The binder in this study covers a stretch of β-sheet on a nuclear transport factor 2 family protein from Rhodobacterales. Its first helix lies across the strands, while its acidic, aromatic-tipped tail reaches toward a neighboring pocket. All structures and binding outcomes here are computed, and none has been measured.

Target sequence: MTEKALQQILDRQEIEAMNRQFAGALDGGTVEQFLAIFTEDVDYRSGGRVLQGHAALREFFEVRAAAGRVTRHLMSGLDIAFDGSEAALARSTWLTFAGAGAVPVANCTPFLVADVGDDCVRTAEGWRINRRVITPIFRNPEIAGPVGQIAGRP

Starting binder: LTAAERRARADYLRFLVRYHRVWARETGTAGTPAAKATQARLERALRELEEAEEGDPDDDDDFFDF

Here is the predicted structure of the unmutated complex.
């Protein structure tokens, strides 16, 4: 196994770890954990909303955290196309749950299934996401987003 | 689809076109099953992107929080 091939295996693991950190941050972690996986100039697009840079992402995270939801973000199907040694395009599919109240939340119905596309770059501090685009594939019309509440369900 | 959903889909499809183009460079050999599969995925993404960009936006304010 060449040194280049070993590095690419490690790079795949690091990109996967960024996705675990994304989920961990949103599901009860800190804004610092959330921001750490993104470049300072990240372009973050979720459902037509565009957030540019760490300042916008911090505000988004803090508003979202204040909503007090119980969430879980589960990723599957991570596929990575390396574009040289310093860049990669990664795609994945995410299953999310959102609810309110004490755990265990009395609802196992998913909130959203989304496809995610990432531009990843190698920085001096490791891999970072420079652009994240999120598109819904399945939406649960009975569960409101973070600015809303669980719509009438137990 | 809402305007926000249409825009989100177009953004993802633009990413997906770039993703498949990287794989097309990596496969490098026309006519192999891998190259044909990559080309077919690229062509599908391009068609879907064209369709998504033809939609008429009504409102820019719809969004959802991932």
């Amino acid at each position: 196994m060449t040194e280049k091939a070993l590095q690419q295996i490690l790079d795949r693991q690091e990109i996967e770890a960024m996705n675990r950190q994304f989920a961990g941050a949103l599901d009860g972690g800190t804004v610092e954990q959330f921001l750490a996986i993104f470049t300072e100039d990240v372009d973050y697009r979720s459902g037509g909303r565009v957030l540019q840079g760490h300042a916008a992402l911090r505000e988004f995270f803090e508003v979202r955290a204040a909503a007090g939801r119980v969430t879980r973000h589960l990723m599957s199907g991570l596929d990575i196309a390396f574009d040289g040694s310093e860049a990669a395009l990664a795609r994945s599919t995410w299953l999310t749950f959102a609810g309110a109240g004490a755990v265990p939340v009395a609802n196992c119905t998913p909130f959203l299934v989304a496809d995610v596309g990432d531009d990843c770059v190698r920085t001096a501090e490791g891999w970072r996401i420079n652009r994240r685009v999120i598109t819904p594939i399945f939406r649960n019309p009975e569960i409101a987003g973070p600015v809303g509440q669980i719509a009438g369900r137990p | 689809l809402t305007a926000a959903e249409r825009r989100a889909r177009a953004d993802y499809l633009r990413f997906l076109v770039r993703y498949h183009r990287v794989w097309a460079r990596e496969t490098g050999t026309a006519g192999t099953p891998a190259a044909k599969a990559t080309q077919a995925r690229l062509e599908r993404a391009l068609r879907e992107l064209e369709e998504a960009e033809e939609g008429d936006p009504d409102d820019d304010d719809d969004f959802f929080d991932f």

Each trial makes its substitutions together in the running best, initially the starting binder.

## Trial 1

Q: What binding outcome is expected from aspartate 60 to glutamate, phenylalanine 63 to proline and phenylalanine 64 to aspartate?

A: Likely comparable to the running best. Binder position 64 trades packing against the target's Gly47, Leu112 and Pro136 for a salt bridge with Arg139, which binder Glu5 gives up. Pro63 settles against target Gly47 and Arg49, while position 60 stays unengaged. Gains and losses may cancel.

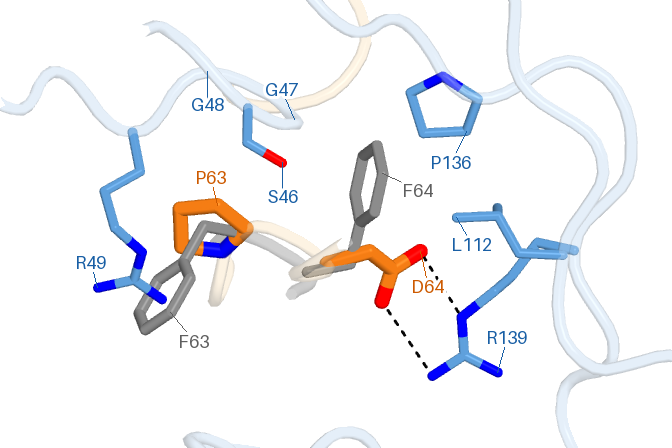
Phenylalanine 64 to aspartate and phenylalanine 63 to proline near target Arg49 and Arg139, with old side chains gray, new ones orange and target residues blue. Dashes in these pictures mark polar contacts in a single prediction; only those that persist from model to model count as bonds in the text.

## Trial 2

Q: Do glutamate 5 to arginine, phenylalanine 63 to methionine and phenylalanine 66 to asparagine raise, lower or preserve binding?

A: They are predicted to preserve it. Yet the binder's Arg5 loses the salt bridge to target Arg139, Met63 only grazes the surface, and Asn66 leaves the target pocket lined by Phe22, His73, Trp94 and Leu112. The contacts do not explain this tolerance.

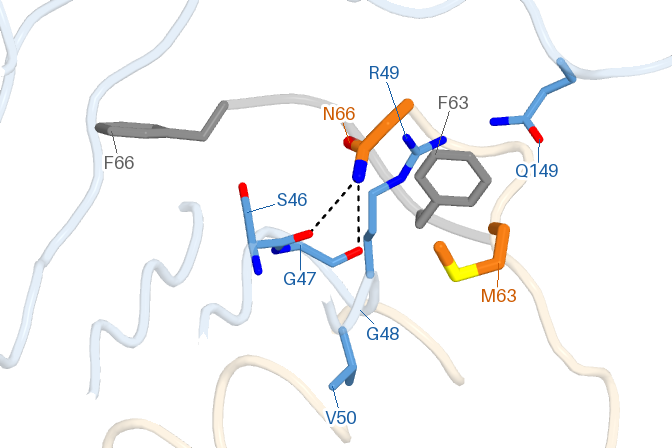
Phenylalanine 66 to asparagine and phenylalanine 63 to methionine near target Ser46 and Arg49, with the old binder overlaid on the new pose.

## Trial 3

Q: With tyrosine 12 to phenylalanine, histidine 20 to tyrosine and phenylalanine 63 to arginine, is binding tightened or loosened?

A: Seemingly neither, in the model. Lacking a hydroxyl, binder Phe12 loses the hydrogen bond to target Arg91 but keeps most of its packing. The binder's new Tyr20 bonds to that arginine instead, perhaps compensating, and Arg63 makes little contact.

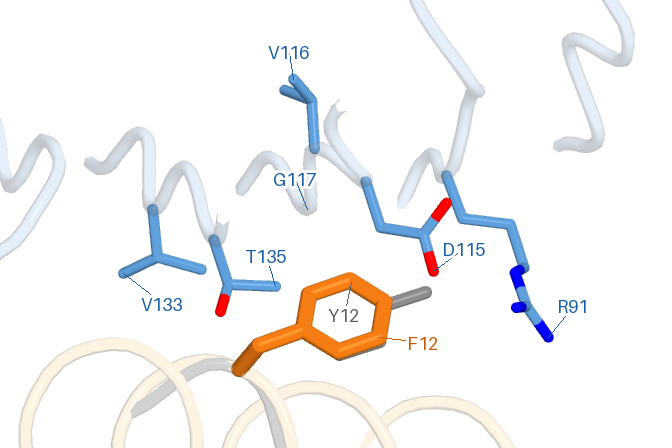
Tyrosine 12 to phenylalanine beside target Arg91, Val116 and Thr135.

## Trial 4

Q: Do arginine 9 to proline, aspartate 11 to isoleucine and phenylalanine 15 to tryptophan enhance affinity?

A: No, predicted affinity is diminished. The binder's Pro9, a poor fit within a helix, loses a backbone hydrogen bond to target Thr135, and Ile11 cannot pair with target Arg45. Binder Trp15 gains a hydrogen bond to target Asp119, but its bulk may displace binder Tyr12, which loses some packing.

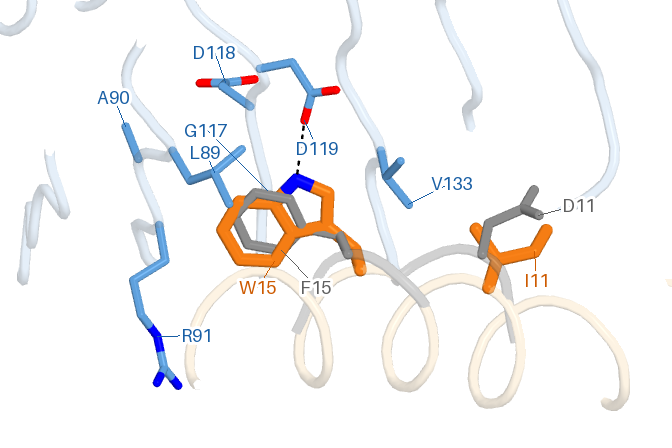
Phenylalanine 15 to tryptophan and aspartate 11 to isoleucine near target Leu89, Asp119 and Val133.

## Trial 5

Q: With arginine 9 to serine, tyrosine 19 to phenylalanine and phenylalanine 63 to proline, would the binder lose grip?

A: No, its predicted grip tightens, making this the running best. The binder's Ser9 keeps the backbone bond to target Thr135, Phe19 adds target Ile80 to its contacts, and Pro63 rests on target Arg49. Binder Glu26 now bonds to the target's Phe82 backbone, although binder Tyr12 loses its hydrogen bond. A better-seated helix may be responsible.

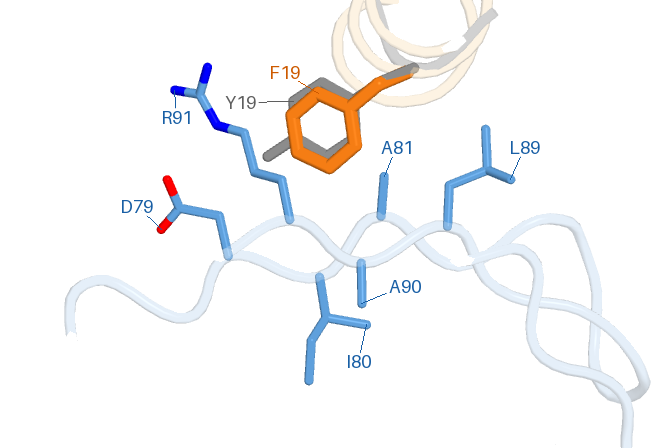
Tyrosine 19 to phenylalanine against target Asp79, Ile80, Ala81 and Leu89.

## Trial 6

Q: What is the expected outcome of alanine 8 to isoleucine, phenylalanine 15 to tyrosine and glutamate 26 to aspartate?

A: Binding is likely impaired. Binder Tyr15 hydrogen-bonds to the target backbone at Ala90 and Asp118 but loses packing on Arg91 and Val133. The binder's bulkier Ile8 loses target Thr135, while Asp26 keeps the old contacts. The new bonds may not repay the disturbed fit.

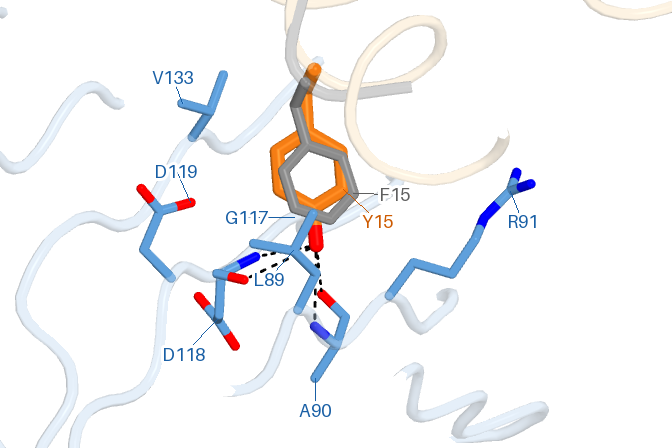
Phenylalanine 15 to tyrosine among target Ala90, Arg91 and Asp118.

## Trial 7

Q: Consider phenylalanine 15 to leucine, arginine 18 to asparagine and phenylalanine 66 to leucine: is binding raised, lowered or preserved?

A: Lowered sharply, the prediction says, with no reliable placement of the binder. The substitutions remove a ring from the sheet, a salt bridge to target Asp119 and the ring in the pocket. Their separate costs are unknown.

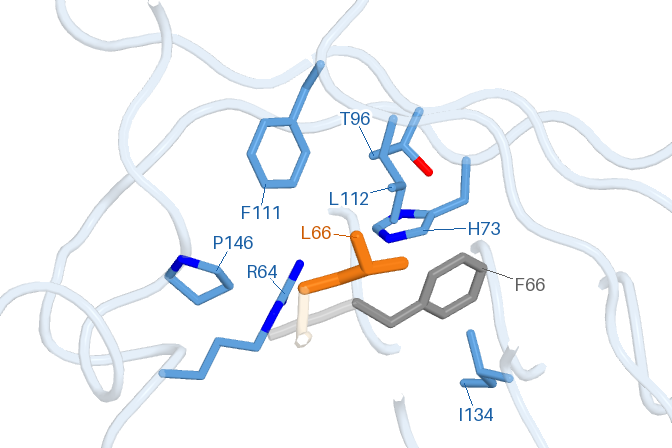
Phenylalanine 66 to leucine near target His73, Leu112 and Ile134.

## Trial 8

Q: Do aspartate 61 to isoleucine, aspartate 62 to glycine and phenylalanine 64 to histidine tighten or loosen binding?

A: Neither, by the look of the model. The binder's two aspartates were only brushing the target, and their replacements add little. Binder His64 gives up the phenylalanine's packing around target Leu112 and Pro136, suggesting that this contact is dispensable.

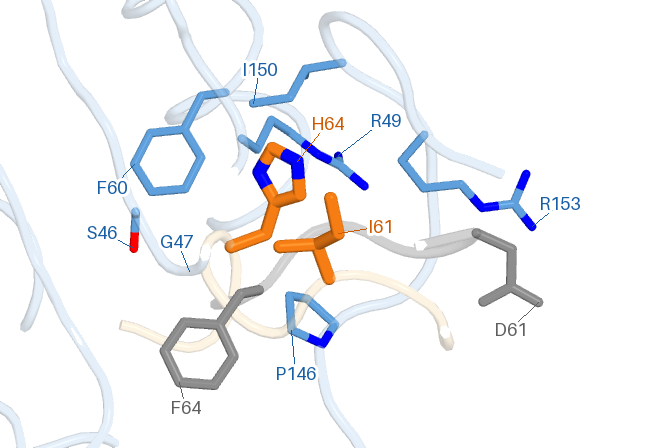
Phenylalanine 64 to histidine and aspartate 61 to isoleucine near target Ser46 and Arg49, with the old binder overlaid on the new pose.

## Trial 9

Q: Is affinity enhanced by arginine 7 to proline, arginine 18 to asparagine and histidine 20 to isoleucine?

A: No, computed affinity is greatly diminished. Binder Asn18 loses the salt bridge to target Asp119. Binder positions 7 and 20 had little contact to lose, but proline may distort the helix, which would fit neighboring Ala8 losing its packing on target Gly47 and Thr135.

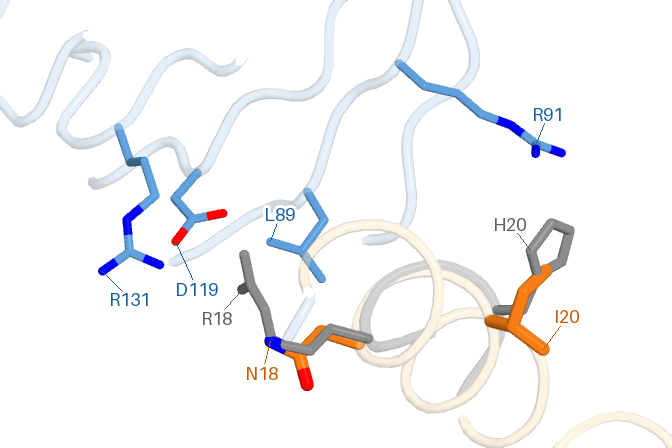
Arginine 18 to asparagine and histidine 20 to isoleucine near target Arg91 and Asp119.

## Trial 10

Q: Would histidine 20 to glutamate, aspartate 62 to phenylalanine and phenylalanine 66 to tyrosine cost the binder grip?

A: No, its modelled grip stays about the same. Binder Glu20 forms a salt bridge with target Arg91, Tyr66 stays in the pocket and hydrogen-bonds to target Thr96, and Phe62 finds no lasting partner. Burying polar groups costs them their water, which may offset the new bonds.

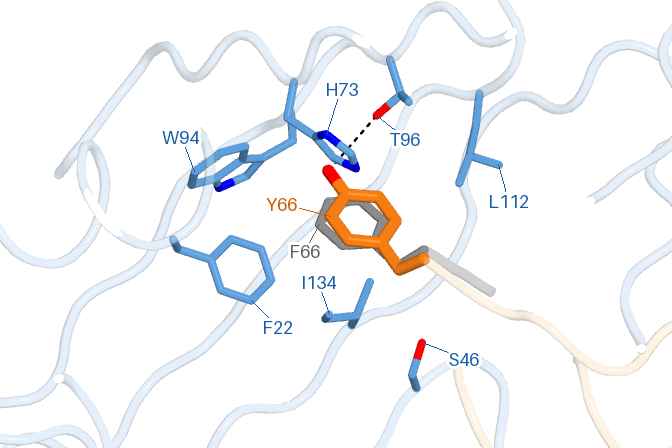
Phenylalanine 66 to tyrosine among target Phe22, His73, Trp94 and Thr96.

## Trial 11

Q: What should we expect from alanine 8 to serine, phenylalanine 19 to tyrosine and phenylalanine 64 to leucine?

A: Binding is likely comparable. The binder's Ser8, still small, keeps its packing and adds hydrogen bonds to target Ile134 and Thr135. Binder Tyr19 loses target Ile80, while Leu64 still covers target Leu112 and Pro136. These modest changes largely preserve the fit.

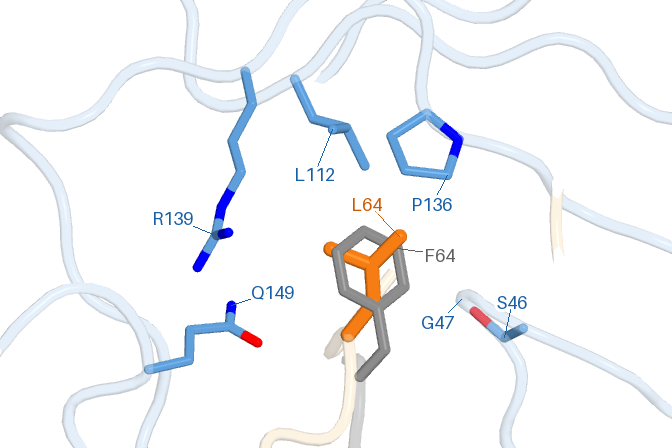
Phenylalanine 64 to leucine beside target Ser46, Leu112 and Pro136.

## Trial 12

Q: Consider glutamate 26 to asparagine, glutamate 53 to serine and aspartate 61 to valine: does binding rise, fall or hold?

A: It is predicted to rise, and this becomes the running best. Binder Asn26 keeps the bond to the target's Phe82 backbone, Val61 packs against target Arg49, and Ser53 stays off the interface. Binder Arg7 gains a hydrogen bond to the target's Gly48 backbone. The new contacts may help, as may trimming the binder's negative charge.

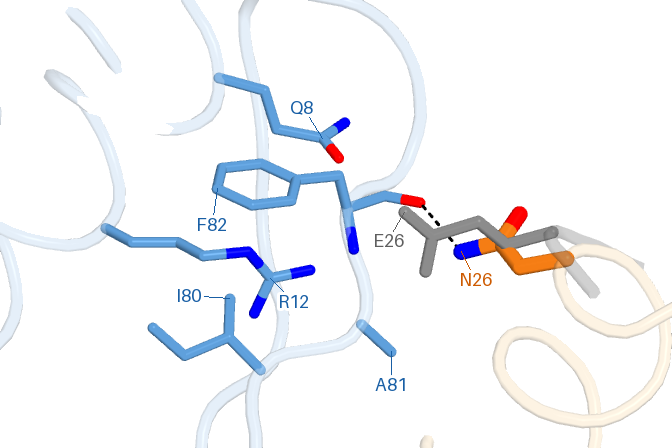
Glutamate 26 to asparagine beside target Ala81 and Phe82.

## Trial 13

Q: With tyrosine 12 to leucine, phenylalanine 15 to alanine and phenylalanine 19 to alanine, is binding tighter or looser?

A: Far looser by prediction, and no trustworthy bound arrangement emerges. These binder rings formed a stripe along the helix, covering the target's sheet from Thr135 to Ala81. Smaller side chains presumably cannot fill that space.

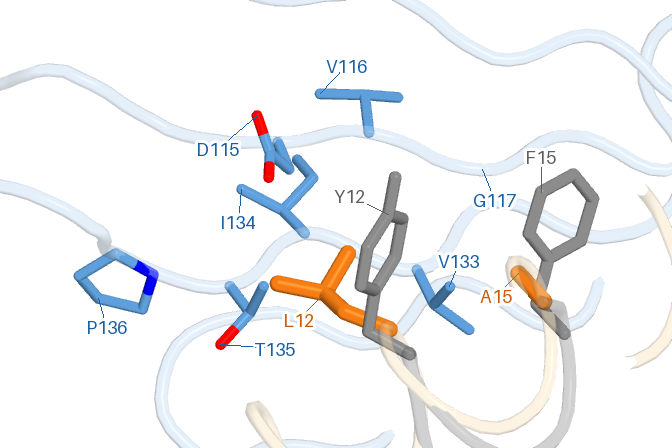
Phenylalanine 15 to alanine and tyrosine 12 to leucine near target Val116 and Val133, with the variant overlaid on the earlier pose.

## Trial 14

Q: Does a variant with aspartate 11 to alanine, tyrosine 12 to phenylalanine and phenylalanine 66 to tyrosine show enhanced affinity?

A: No, expected affinity is diminished. Binder Ala11 loses the salt bridge to target Arg45, Phe12 loses target Val133, and Tyr66 keeps only part of its pocket contacts. Both ring substitutions were tolerated earlier, which casts suspicion on the salt bridge, though the background differs.

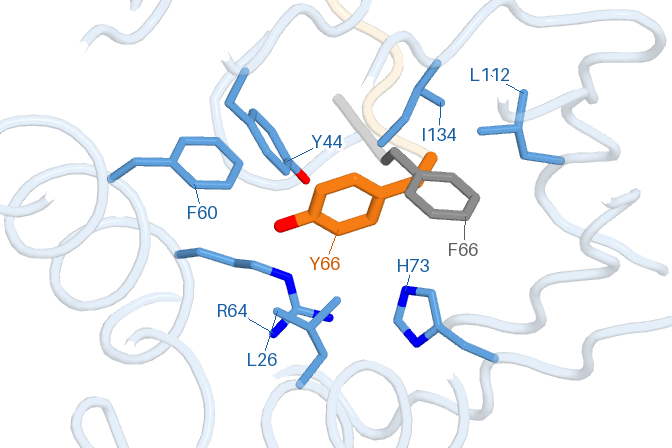
Phenylalanine 66 to tyrosine near target His73, Leu112 and Ile134.

## Trial 15

Q: If arginine 7 to leucine, phenylalanine 64 to leucine and aspartate 65 to methionine were made, would the binder lose grip?

A: Yes, its predicted grip loosens. Binder Leu7 loses the hydrogen bond to target Gly48. The binder's Met65 exchanges polar links to target Ser46 and Arg49 for packing on Leu112 and Pro136, and binder Asp62 loses its nearby backbone bonds. Position 64 remains peripheral, so the lost polar network seems the likelier cause.

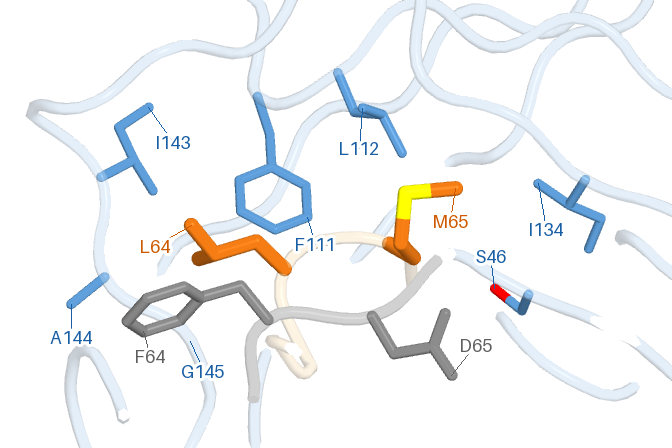
Aspartate 65 to methionine and phenylalanine 64 to leucine near target Ser46, Phe111 and Leu112.

## Trial 16

Q: What outcome is expected from phenylalanine 15 to valine, asparagine 26 to aspartate and proline 63 to glycine?

A: Binding is likely much impaired. Binder Val15, short and poorly suited to helices, no longer reaches target Leu89, Ala90 or Asp118. The binder's Asp26 keeps its backbone partner, while Gly63 may make the tail floppier. The missing ring is the most plausible cause.

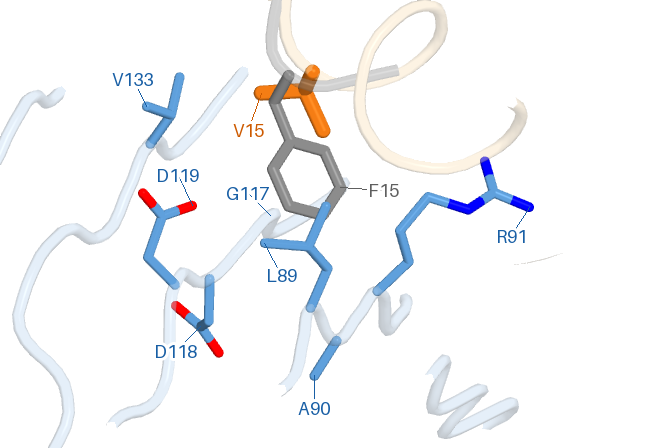
Phenylalanine 15 to valine near target Leu89, Ala90 and Arg91.

## What the predictions favor

The best design overall comes from trial 12 and also carries the substitutions from trial 5. It has a confidently modelled interface and is predicted to bind better than the start.

Final binder: LTAAERRASADYLRFLVRFHRVWARNTGTAGTPAAKATQARLERALRELEEASEGDPDDDVDPFDF

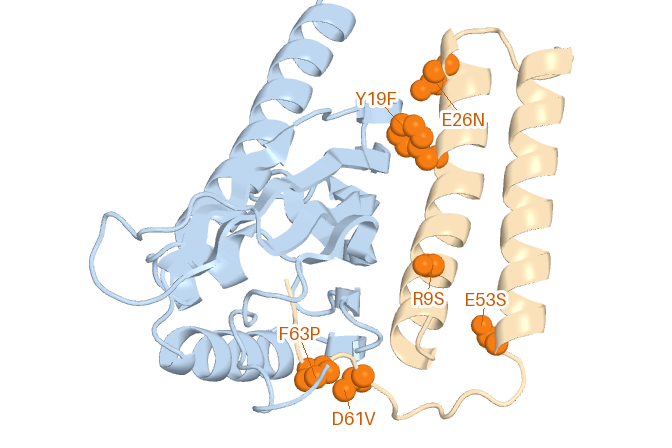
The final complex, with the target pale blue, the binder pale orange and side chains that differ from the start as orange spheres.

The predictions favor an aromatic stripe on the binder's helix: tyrosine or phenylalanine at 12 and 19, and phenylalanine at 15. Every variant replacing Phe15 fares worse, although other substitutions always accompany it.

Around that stripe, they favor binder Asp11 facing target Arg45, binder Arg18 facing target Asp119, a small residue at 8, and a hydrogen-bonding side chain at 26 for the target's Phe82 backbone.

The tail is more forgiving, especially at binder positions 63 and 64. Phe66 fills the pocket, though one variant manages without it, and the final design's Arg7, Asp62 and Asp65 hold the target's Ser46 to Arg49 segment. The predictions argue against prolines in the first helix, shrinking its rings, or trading these polar partners for hydrophobic side chains.